# Antibody Mutations at the Interface with a PilT Protein-like Target

The target was the PilT protein-like protein from Mesorhizobium.

Target sequence: MSEGPNLLLDTCAMIFVANDSPIDPRASREISEAAYDGRLYLSPMSAWEIGIGVAKGRLNLPLAPLDFVDRFIERMSAKLSAVSPAILIASSNLPGPPHGDPMDRILMASARALDMVLVTRDEPILRYGRNGHLRTLAC

Starting antibody Fv, numbered sequentially along each chain: VH: QVQLVQSGAEVKKPGASVKVSCKAFGYSFTNTNIHWVRQAPGQGLEWVGWIEPFTGDTNYAQKFQGRVTMTRDTSISTAYMELSRLRSDDTAVYYCARFKLAIAQFDIWGQGTMVTVSS VL: DIQMTQSPSSVSASVGDRVTIACRASESINTHLNWYQQRPGKAPQLLIYAASNLFSGVPSRFSGSGSGTDFTLTINSLQPEDFATYYCQQQDPLPFTFGGGTKLEIK

This is the structural model for those sequences.
Amino acid sequence: MSEGPNLLLDTCAMIFVANDSPIDPRASREISEAAYDGRLYLSPMSAWEIGIGVAKGRLNLPLAPLDFVDRFIERMSAKLSAVSPAILIASSNLPGPPHGDPMDRILMASARALDMVLVTRDEPILRYGRNGHLRTLAC
Amino acid sequence: QVQLVQSGAEVKKPGASVKVSCKAFGYSFTNTNIHWVRQAPGQGLEWVGWIEPFTGDTNYAQKFQGRVTMTRDTSISTAYMELSRLRSDDTAVYYCARFKLAIAQFDIWGQGTMVTVSS
Amino acid sequence: DIQMTQSPSSVSASVGDRVTIACRASESINTHLNWYQQRPGKAPQLLIYAASNLFSGVPSRFSGSGSGTDFTLTINSLQPEDFATYYCQQQDPLPFTFGGGTKLEIK
Repeated sequence: MSEGPNLLLDTCAMIFVANDSPIDPRASREISEAAYDGRLYLSPMSAWEIGIGVAKGRLNLPLAPLDFVDRFIERMSAKLSAVSPAILIASSNLPGPPHGDPMDRILMASARALDMVLVTRDEPILRYGRNGHLRTLAC
Repeated sequence: QVQLVQSGAEVKKPGASVKVSCKAFGYSFTNTNIHWVRQAPGQGLEWVGWIEPFTGDTNYAQKFQGRVTMTRDTSISTAYMELSRLRSDDTAVYYCARFKLAIAQFDIWGQGTMVTVSS
Repeated sequence: DIQMTQSPSSVSASVGDRVTIACRASESINTHLNWYQQRPGKAPQLLIYAASNLFSGVPSRFSGSGSGTDFTLTINSLQPEDFATYYCQQQDPLPFTFGGGTKLEIK
């Protein structure tokens, strides 16, 4: 049986984990446990962000973007979260409302609709979570 | 079956504290937030605050800040609300309720706990 | 804080009547509004979420409408079990706030 909630990594959290960059020890433990239990998720939108970041020269990776994403998924036993029309539409009408760009709003709507905890270091997203409309874990 | 079962009625004197429990059945306790809402006799509903059972994070209505503490014990799927420095106007039925983020609403409520504060 | 104003505070009606209850928010809440029914001595129960969506198991005689600041709950063909107090609730910003309630009584 599941011992905890499903975790959704934002793009930055994914990159930090991939690079073994320092993150909060509790977040590191929860991410590792979620990976072991098959509860770790990525959004397809993170693949888009990685692709555009490399194409624009804003992100340097040791692998081509798709290889980077595929390798991360394989090594972490990660799963892709759904990005349905319902989730995309919900992202435009979030309660609160949150501040944030469209990609952040899609991640927030995904986490809400799919009952996941969004793992992030982004302060605007963490502030939105403190309002009770989103479950977050600071990394 | 999904339900929230609360502890029994309490009678307290002004200045005392009360701790109300809310035990979850039939669902994974750490997958949803628990909110507390109170209702004074003959009055409407008033939001007190929420707790996130996975992280333990809380948020309290400003009116209760400094007097309320929400906690949980995940090993027994139970949330708690403690209200201190009780006043007569704290007399109310206190409800716990599950808040489902996907539909943004309280779908399951506890049966309520009457807290009476009298001299 | 967003203030929620319900009207009327009470209404008397007969079985078979159509009843409309209004709820007004002090600021726009888009469609982030829920309706609850509370029978005497019981906890509230969800009727309608997101202004117009019937919760599972709620009879089709209940309907909700509105967006922004003005919302209505309508009960078509009132039944004896509809005797209750009805609350609107905004779930946009914290703190969540409720209307003052509308008590529905049978004549």

Every structure and binding outcome here came from computation, not from experiment.

## Heavy-chain T32->R

With T32->R in CDR-H1, computed binding stayed about level. Threonine had only grazed target R135, whereas arginine formed a salt bridge with target D115. Heavy-chain K100 lost its own bridge to D115, so one ion pair probably just replaced another. The starting design remained the baseline.

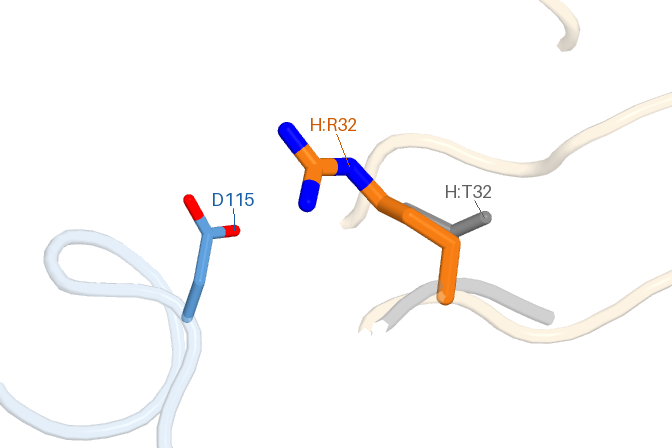
Heavy-chain T32->R beside target D115, with the old side chain gray, the new one orange and the target blue. These views use one predicted model apiece and draw its polar contacts as dashes; a bond that most other predictions lack is treated as absent in the text.

## Heavy-chain N59->E

The CDR-H2 mutation N59->E left computed binding essentially unchanged and was set aside. Asparagine had hydrogen-bonded to the backbone of target R130. Glutamate rested against that residue without forming a salt bridge, apparently an even trade.

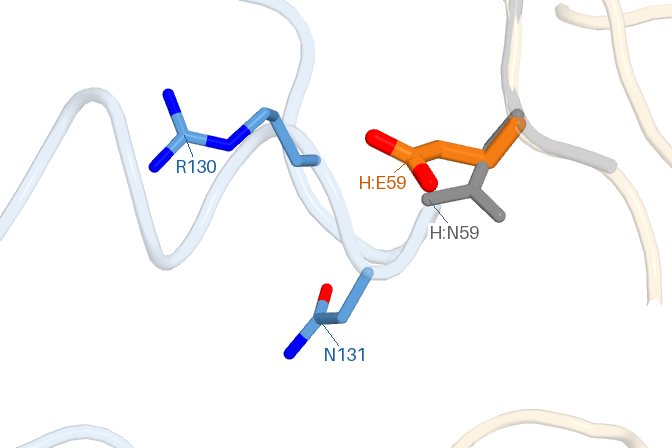
Heavy-chain N59->E with target R130 and N131.

## Heavy-chain N33->F

When CDR-H1 received N33->F, computed binding went up. Asparagine had scarcely reached target G132 and R135, but phenylalanine lay against both and against L134. The broad ring probably filled space that the small amide had left open. This candidate became the baseline.

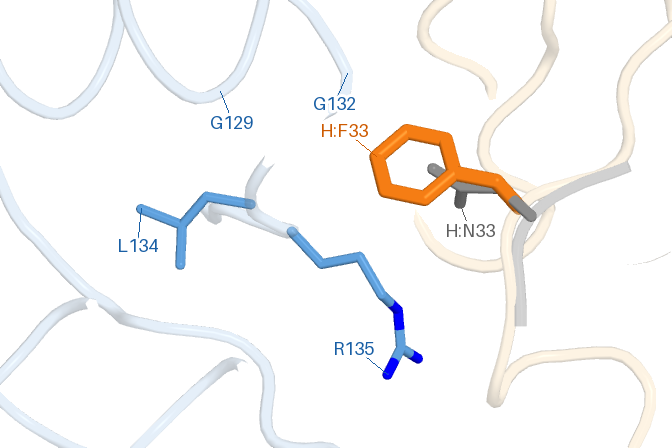
Heavy-chain N33->F with target G129, G132, L134 and R135.

## Heavy-chain A104->N

A104->N in CDR-H3 sent computed binding up and was kept. Alanine had only brushed target R112, while asparagine hydrogen-bonded to it, plausibly because an amide offers the acceptor that a methyl group lacks. A backbone hydrogen bond to R112 also shifted from heavy-chain L101 to A102, and light-chain H32 lost its hold on target N93.

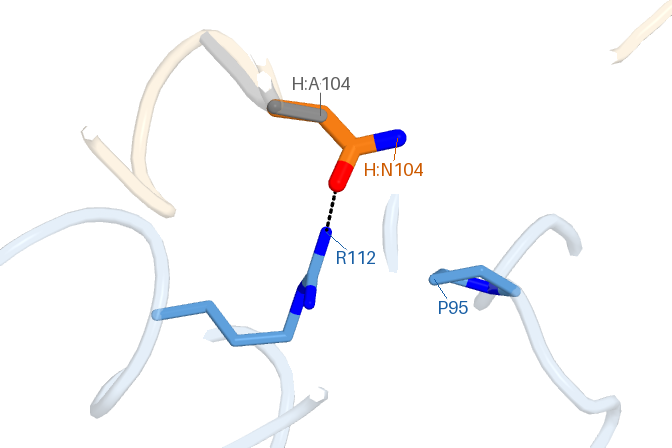
Heavy-chain A104->N near target P95 and R112.

## Heavy-chain L101->P

After L101->P in CDR-H3, computed binding went down, so leucine stayed. It had nestled against target R112, H133 and L134. Proline gained a backbone hydrogen bond to R112 but lost L134. Although light-chain contacts with target N93 returned, the salt bridges from heavy-chain E52 to target R135 and heavy-chain K100 to target D115 disappeared. The short, rigid ring may have reseated the loop.

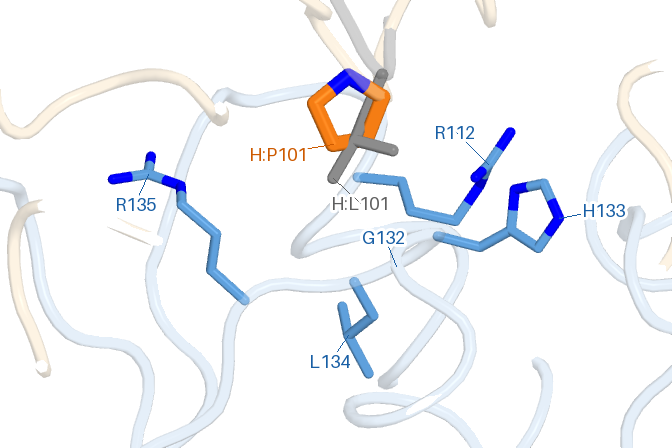
Heavy-chain L101->P among target R112, H133, L134 and R135.

## Heavy-chain W50->K

W50->K in CDR-H2 drove computed binding sharply down, and the baseline stood. Tryptophan had covered target R130 and G132, which lysine hardly reached. Heavy-chain F33 and F54 also lost their respective contacts with target L134 and L7. Replacing a nonpolar surface with a positive charge near R130 was a likely cause.

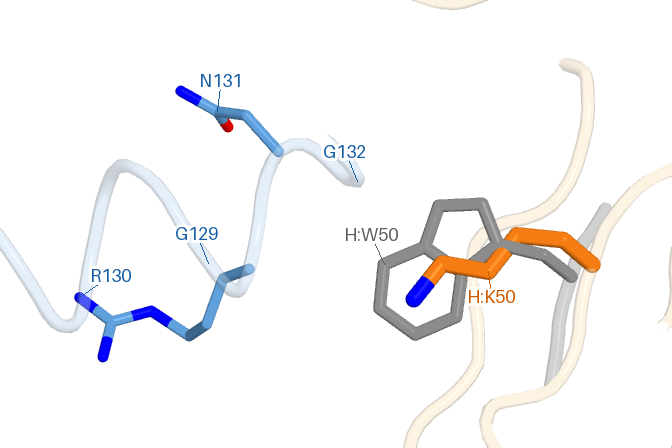
Heavy-chain W50->K beside target G129, R130, N131 and G132.

## Heavy-chain N59->L/L101->K/N104->S

This candidate combined N59->L/L101->K/N104->S across CDR-H2 and CDR-H3, and computed binding went far down. In the baseline, heavy-chain N59 and N104 had hydrogen-bonded to the target's R130 backbone and R112, respectively, while L101 supplied nonpolar packing. The candidate could not be placed reliably on the target, leaving its contacts and the responsible mutation unknown. It was dropped.

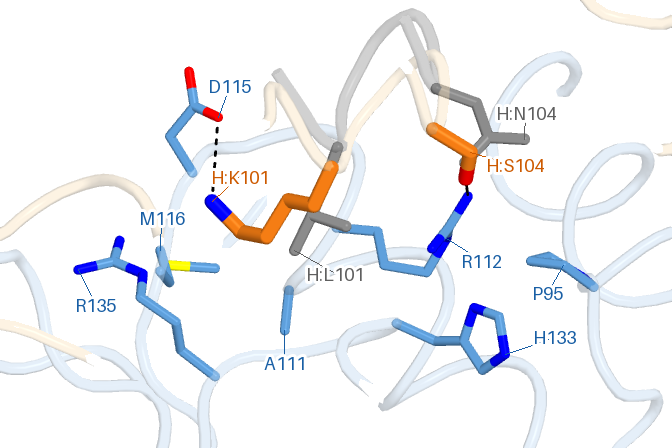
Heavy-chain L101->K/N104->S with target residues including R112, D115 and H133.

## Heavy-chain N31->D/F54->N and light-chain L94->K

Heavy-chain N31->D/F54->N with light-chain L94->K brought computed binding steeply down, and none was kept. In CDR-H2, F54 had contacted target P5, L7, E30 and V117, with a backbone hydrogen bond to R26. Asparagine retained only P5. The other mutated positions preserved their contacts with target R135 and N131, which made the missing ring the likeliest cause, though it was not tested alone.

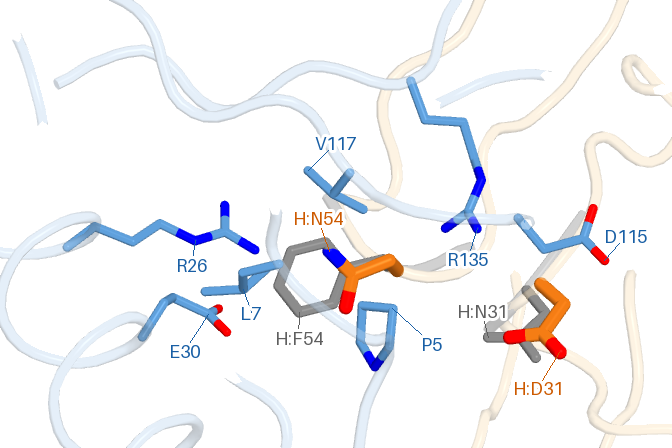
Heavy-chain N31->D/F54->N near target P5, L7, R26, E30, V117 and R135.

## Heavy-chain F33->I and light-chain D92->N

Pairing heavy-chain F33->I with light-chain D92->N moved computed binding down. Isoleucine held target R135 but gave up G132 and L134. In CDR-L3, asparagine added backbone hydrogen bonds to target G96 and H133 while losing contact with P95. Lost packing may have outweighed the new bonds, and the baseline was retained.

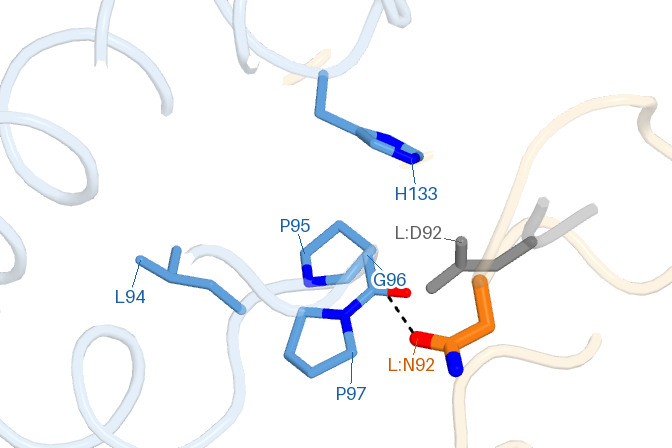
Light-chain D92->N with target P95, G96 and H133.

## Heavy-chain T32->H and light-chain P93->E

With heavy-chain T32->H and light-chain P93->E, computed binding went up, and both entered the baseline. Histidine settled against target D115, which lost its salt bridge to heavy-chain K100. In CDR-L3, glutamate skimmed target H133 where proline had made no lasting contact. Hydrogen bonds also appeared from heavy-chain L101 to target R112 and from light-chain T31 and H32 to target N93. Neither mutation could be credited alone.

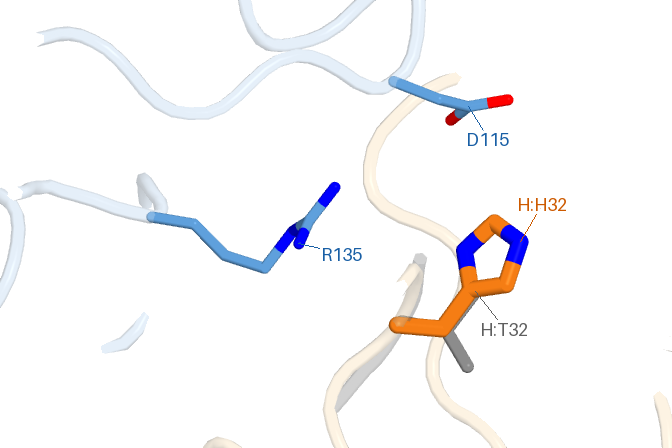
Heavy-chain T32->H beside target D115 and R135.

## Heavy-chain S28->D/Q105->A and light-chain Q91->V

Heavy-chain S28->D/Q105->A together with light-chain Q91->V pushed computed binding up, and all were carried forward. The contacts did not readily explain why. Neither heavy-chain position steadily touched the target before or after, and valine, like glutamine, only grazed target P95 and H133. Light-chain F96 gained packing against H133, while heavy-chain H32 and A102 lost interactions.

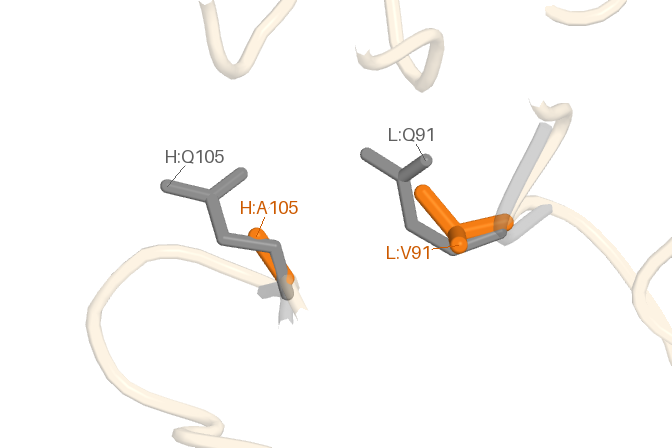
Light-chain Q91->V and heavy-chain Q105->A, with no target residue near enough to draw.

## Light-chain E93->Q

E93->Q in CDR-L3 made little difference to computed binding, so glutamate remained. Both side chains lay at the fringe of target H133, and glutamine also brushed G96. The negative charge therefore seemed dispensable.

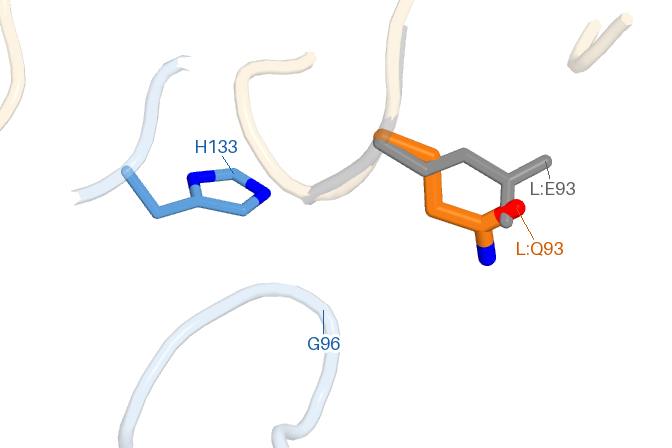
Light-chain E93->Q near target G96 and H133.

## Heavy-chain F33->I/L101->D and light-chain L94->D

For heavy-chain F33->I/L101->D plus light-chain L94->D, computed binding went down a long way, and the candidate was discarded. Isoleucine lost target L134, and heavy-chain D101 kept target R112 but lost H133 and L134. Light-chain D94 still met target N131. Thinner packing and the cost of partly burying a carboxylate could both have contributed.

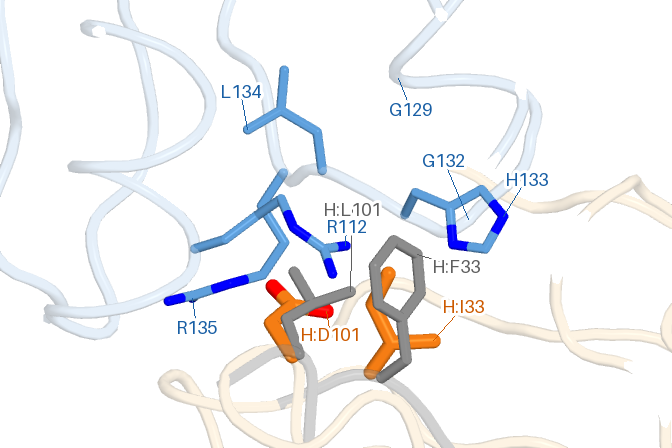
Heavy-chain F33->I/L101->D among target R112, G132, H133, L134 and R135.

## Heavy-chain E52->D

Under E52->D in CDR-H2, computed binding held roughly steady. The shorter aspartate preserved both the packing and the salt bridge with target R135, suggesting that either acid could reach its partner. The baseline kept glutamate.

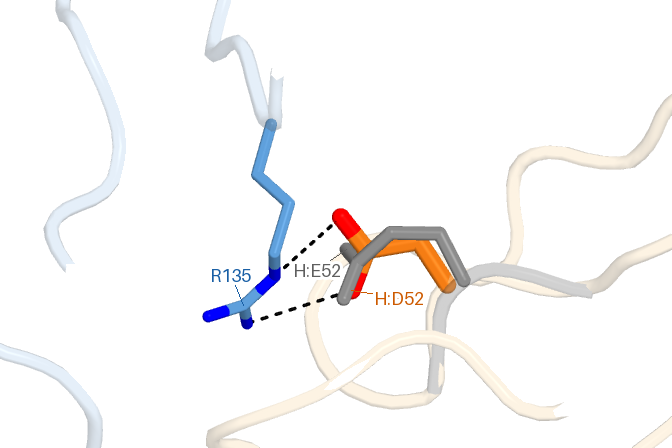
Heavy-chain E52->D beside target R135.

## Heavy-chain F33->R and light-chain H32->Q

Combining heavy-chain F33->R with light-chain H32->Q took computed binding down, and neither was adopted. Arginine exchanged the ring's packing for hydrogen bonds to the backbone of target G129, G132 and L134, which perhaps did not repay the cost of stripping water from its charge. In CDR-L1, glutamine still bonded to the target's N93 backbone but no longer packed against that residue, and light-chain T31 lost its bond there.

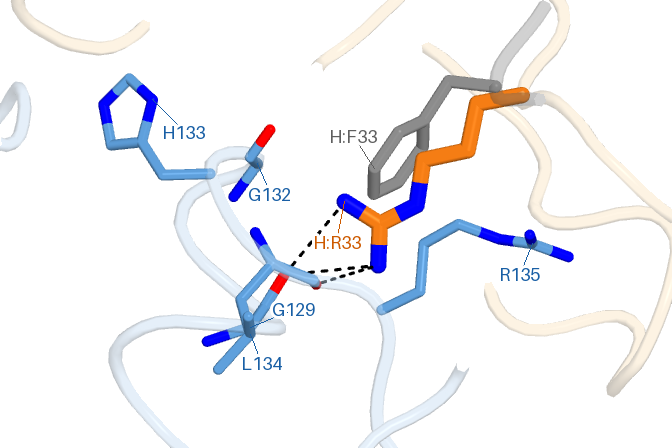
Heavy-chain F33->R with target G129, G132, L134 and R135.

## Heavy-chain W50->L and light-chain H32->R

Heavy-chain W50->L with light-chain H32->R left computed binding about where it was, and the baseline did not change. Leucine lost target R130 and scarcely reached G132. Arginine kept histidine's contacts and added hydrogen bonds to target N93 and the backbone of target L94, although bonds elsewhere were lost. Arginine may have offset the missing ring, or uncharged leucine may have been easier to accommodate than lysine.

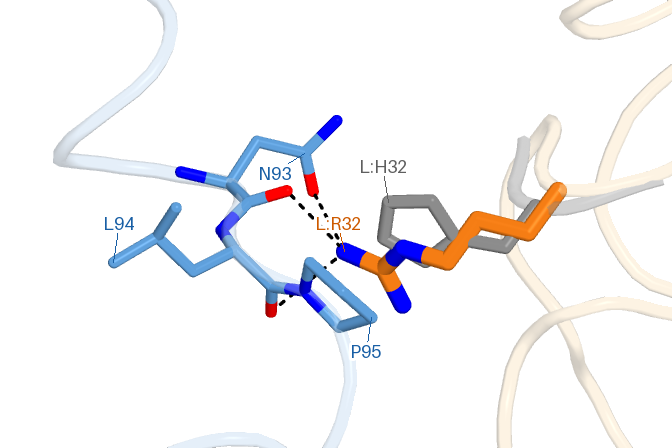
Light-chain H32->R beside target N93, L94 and P95.

## The final baseline and what the predictions favored

The best design carried heavy-chain S28->D/T32->H/N33->F/A104->N/Q105->A and light-chain Q91->V/P93->E. Its computed binding went far up from the start, and its interface was predicted with confidence.

Final sequence: VH: QVQLVQSGAEVKKPGASVKVSCKAFGYDFTNHFIHWVRQAPGQGLEWVGWIEPFTGDTNYAQKFQGRVTMTRDTSISTAYMELSRLRSDDTAVYYCARFKLAINAFDIWGQGTMVTVSS VL: DIQMTQSPSSVSASVGDRVTIACRASESINTHLNWYQQRPGKAPQLLIYAASNLFSGVPSRFSGSGSGTDFTLTINSLQPEDFATYYCQQVDELPFTFGGGTKLEIK

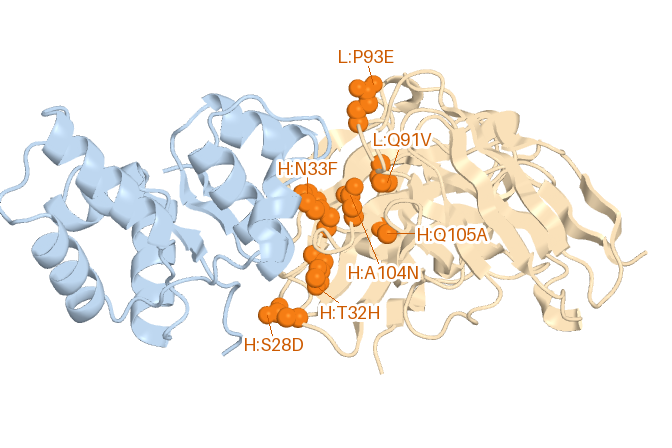
The whole final complex, with the target pale blue, the binder pale orange and side chains that differ from the start as orange spheres.

The predictions favored broad nonpolar side chains along target R130 to R135: phenylalanine at heavy-chain 33, leucine at 101 and tryptophan at 50, although leucine served at 50 alongside light-chain R32. They also appeared to favor the ring of heavy-chain F54 against target P5 and V117.

Around that packing, the preferred polar partners were asparagine at heavy-chain 104 for target R112 and either acid at heavy-chain 52 for target R135. Light-chain H32 and D92 supplied hydrogen bonds to the target loop from N93 to G96.

The changes to avoid, by these predictions, were lysine at heavy-chain 50 and proline at 101. Combined mutations also argued, less directly, against a charge at heavy-chain 101 and against removing the rings at 33 and 54. Extra hydrogen bonds did not reliably make up for lost packing.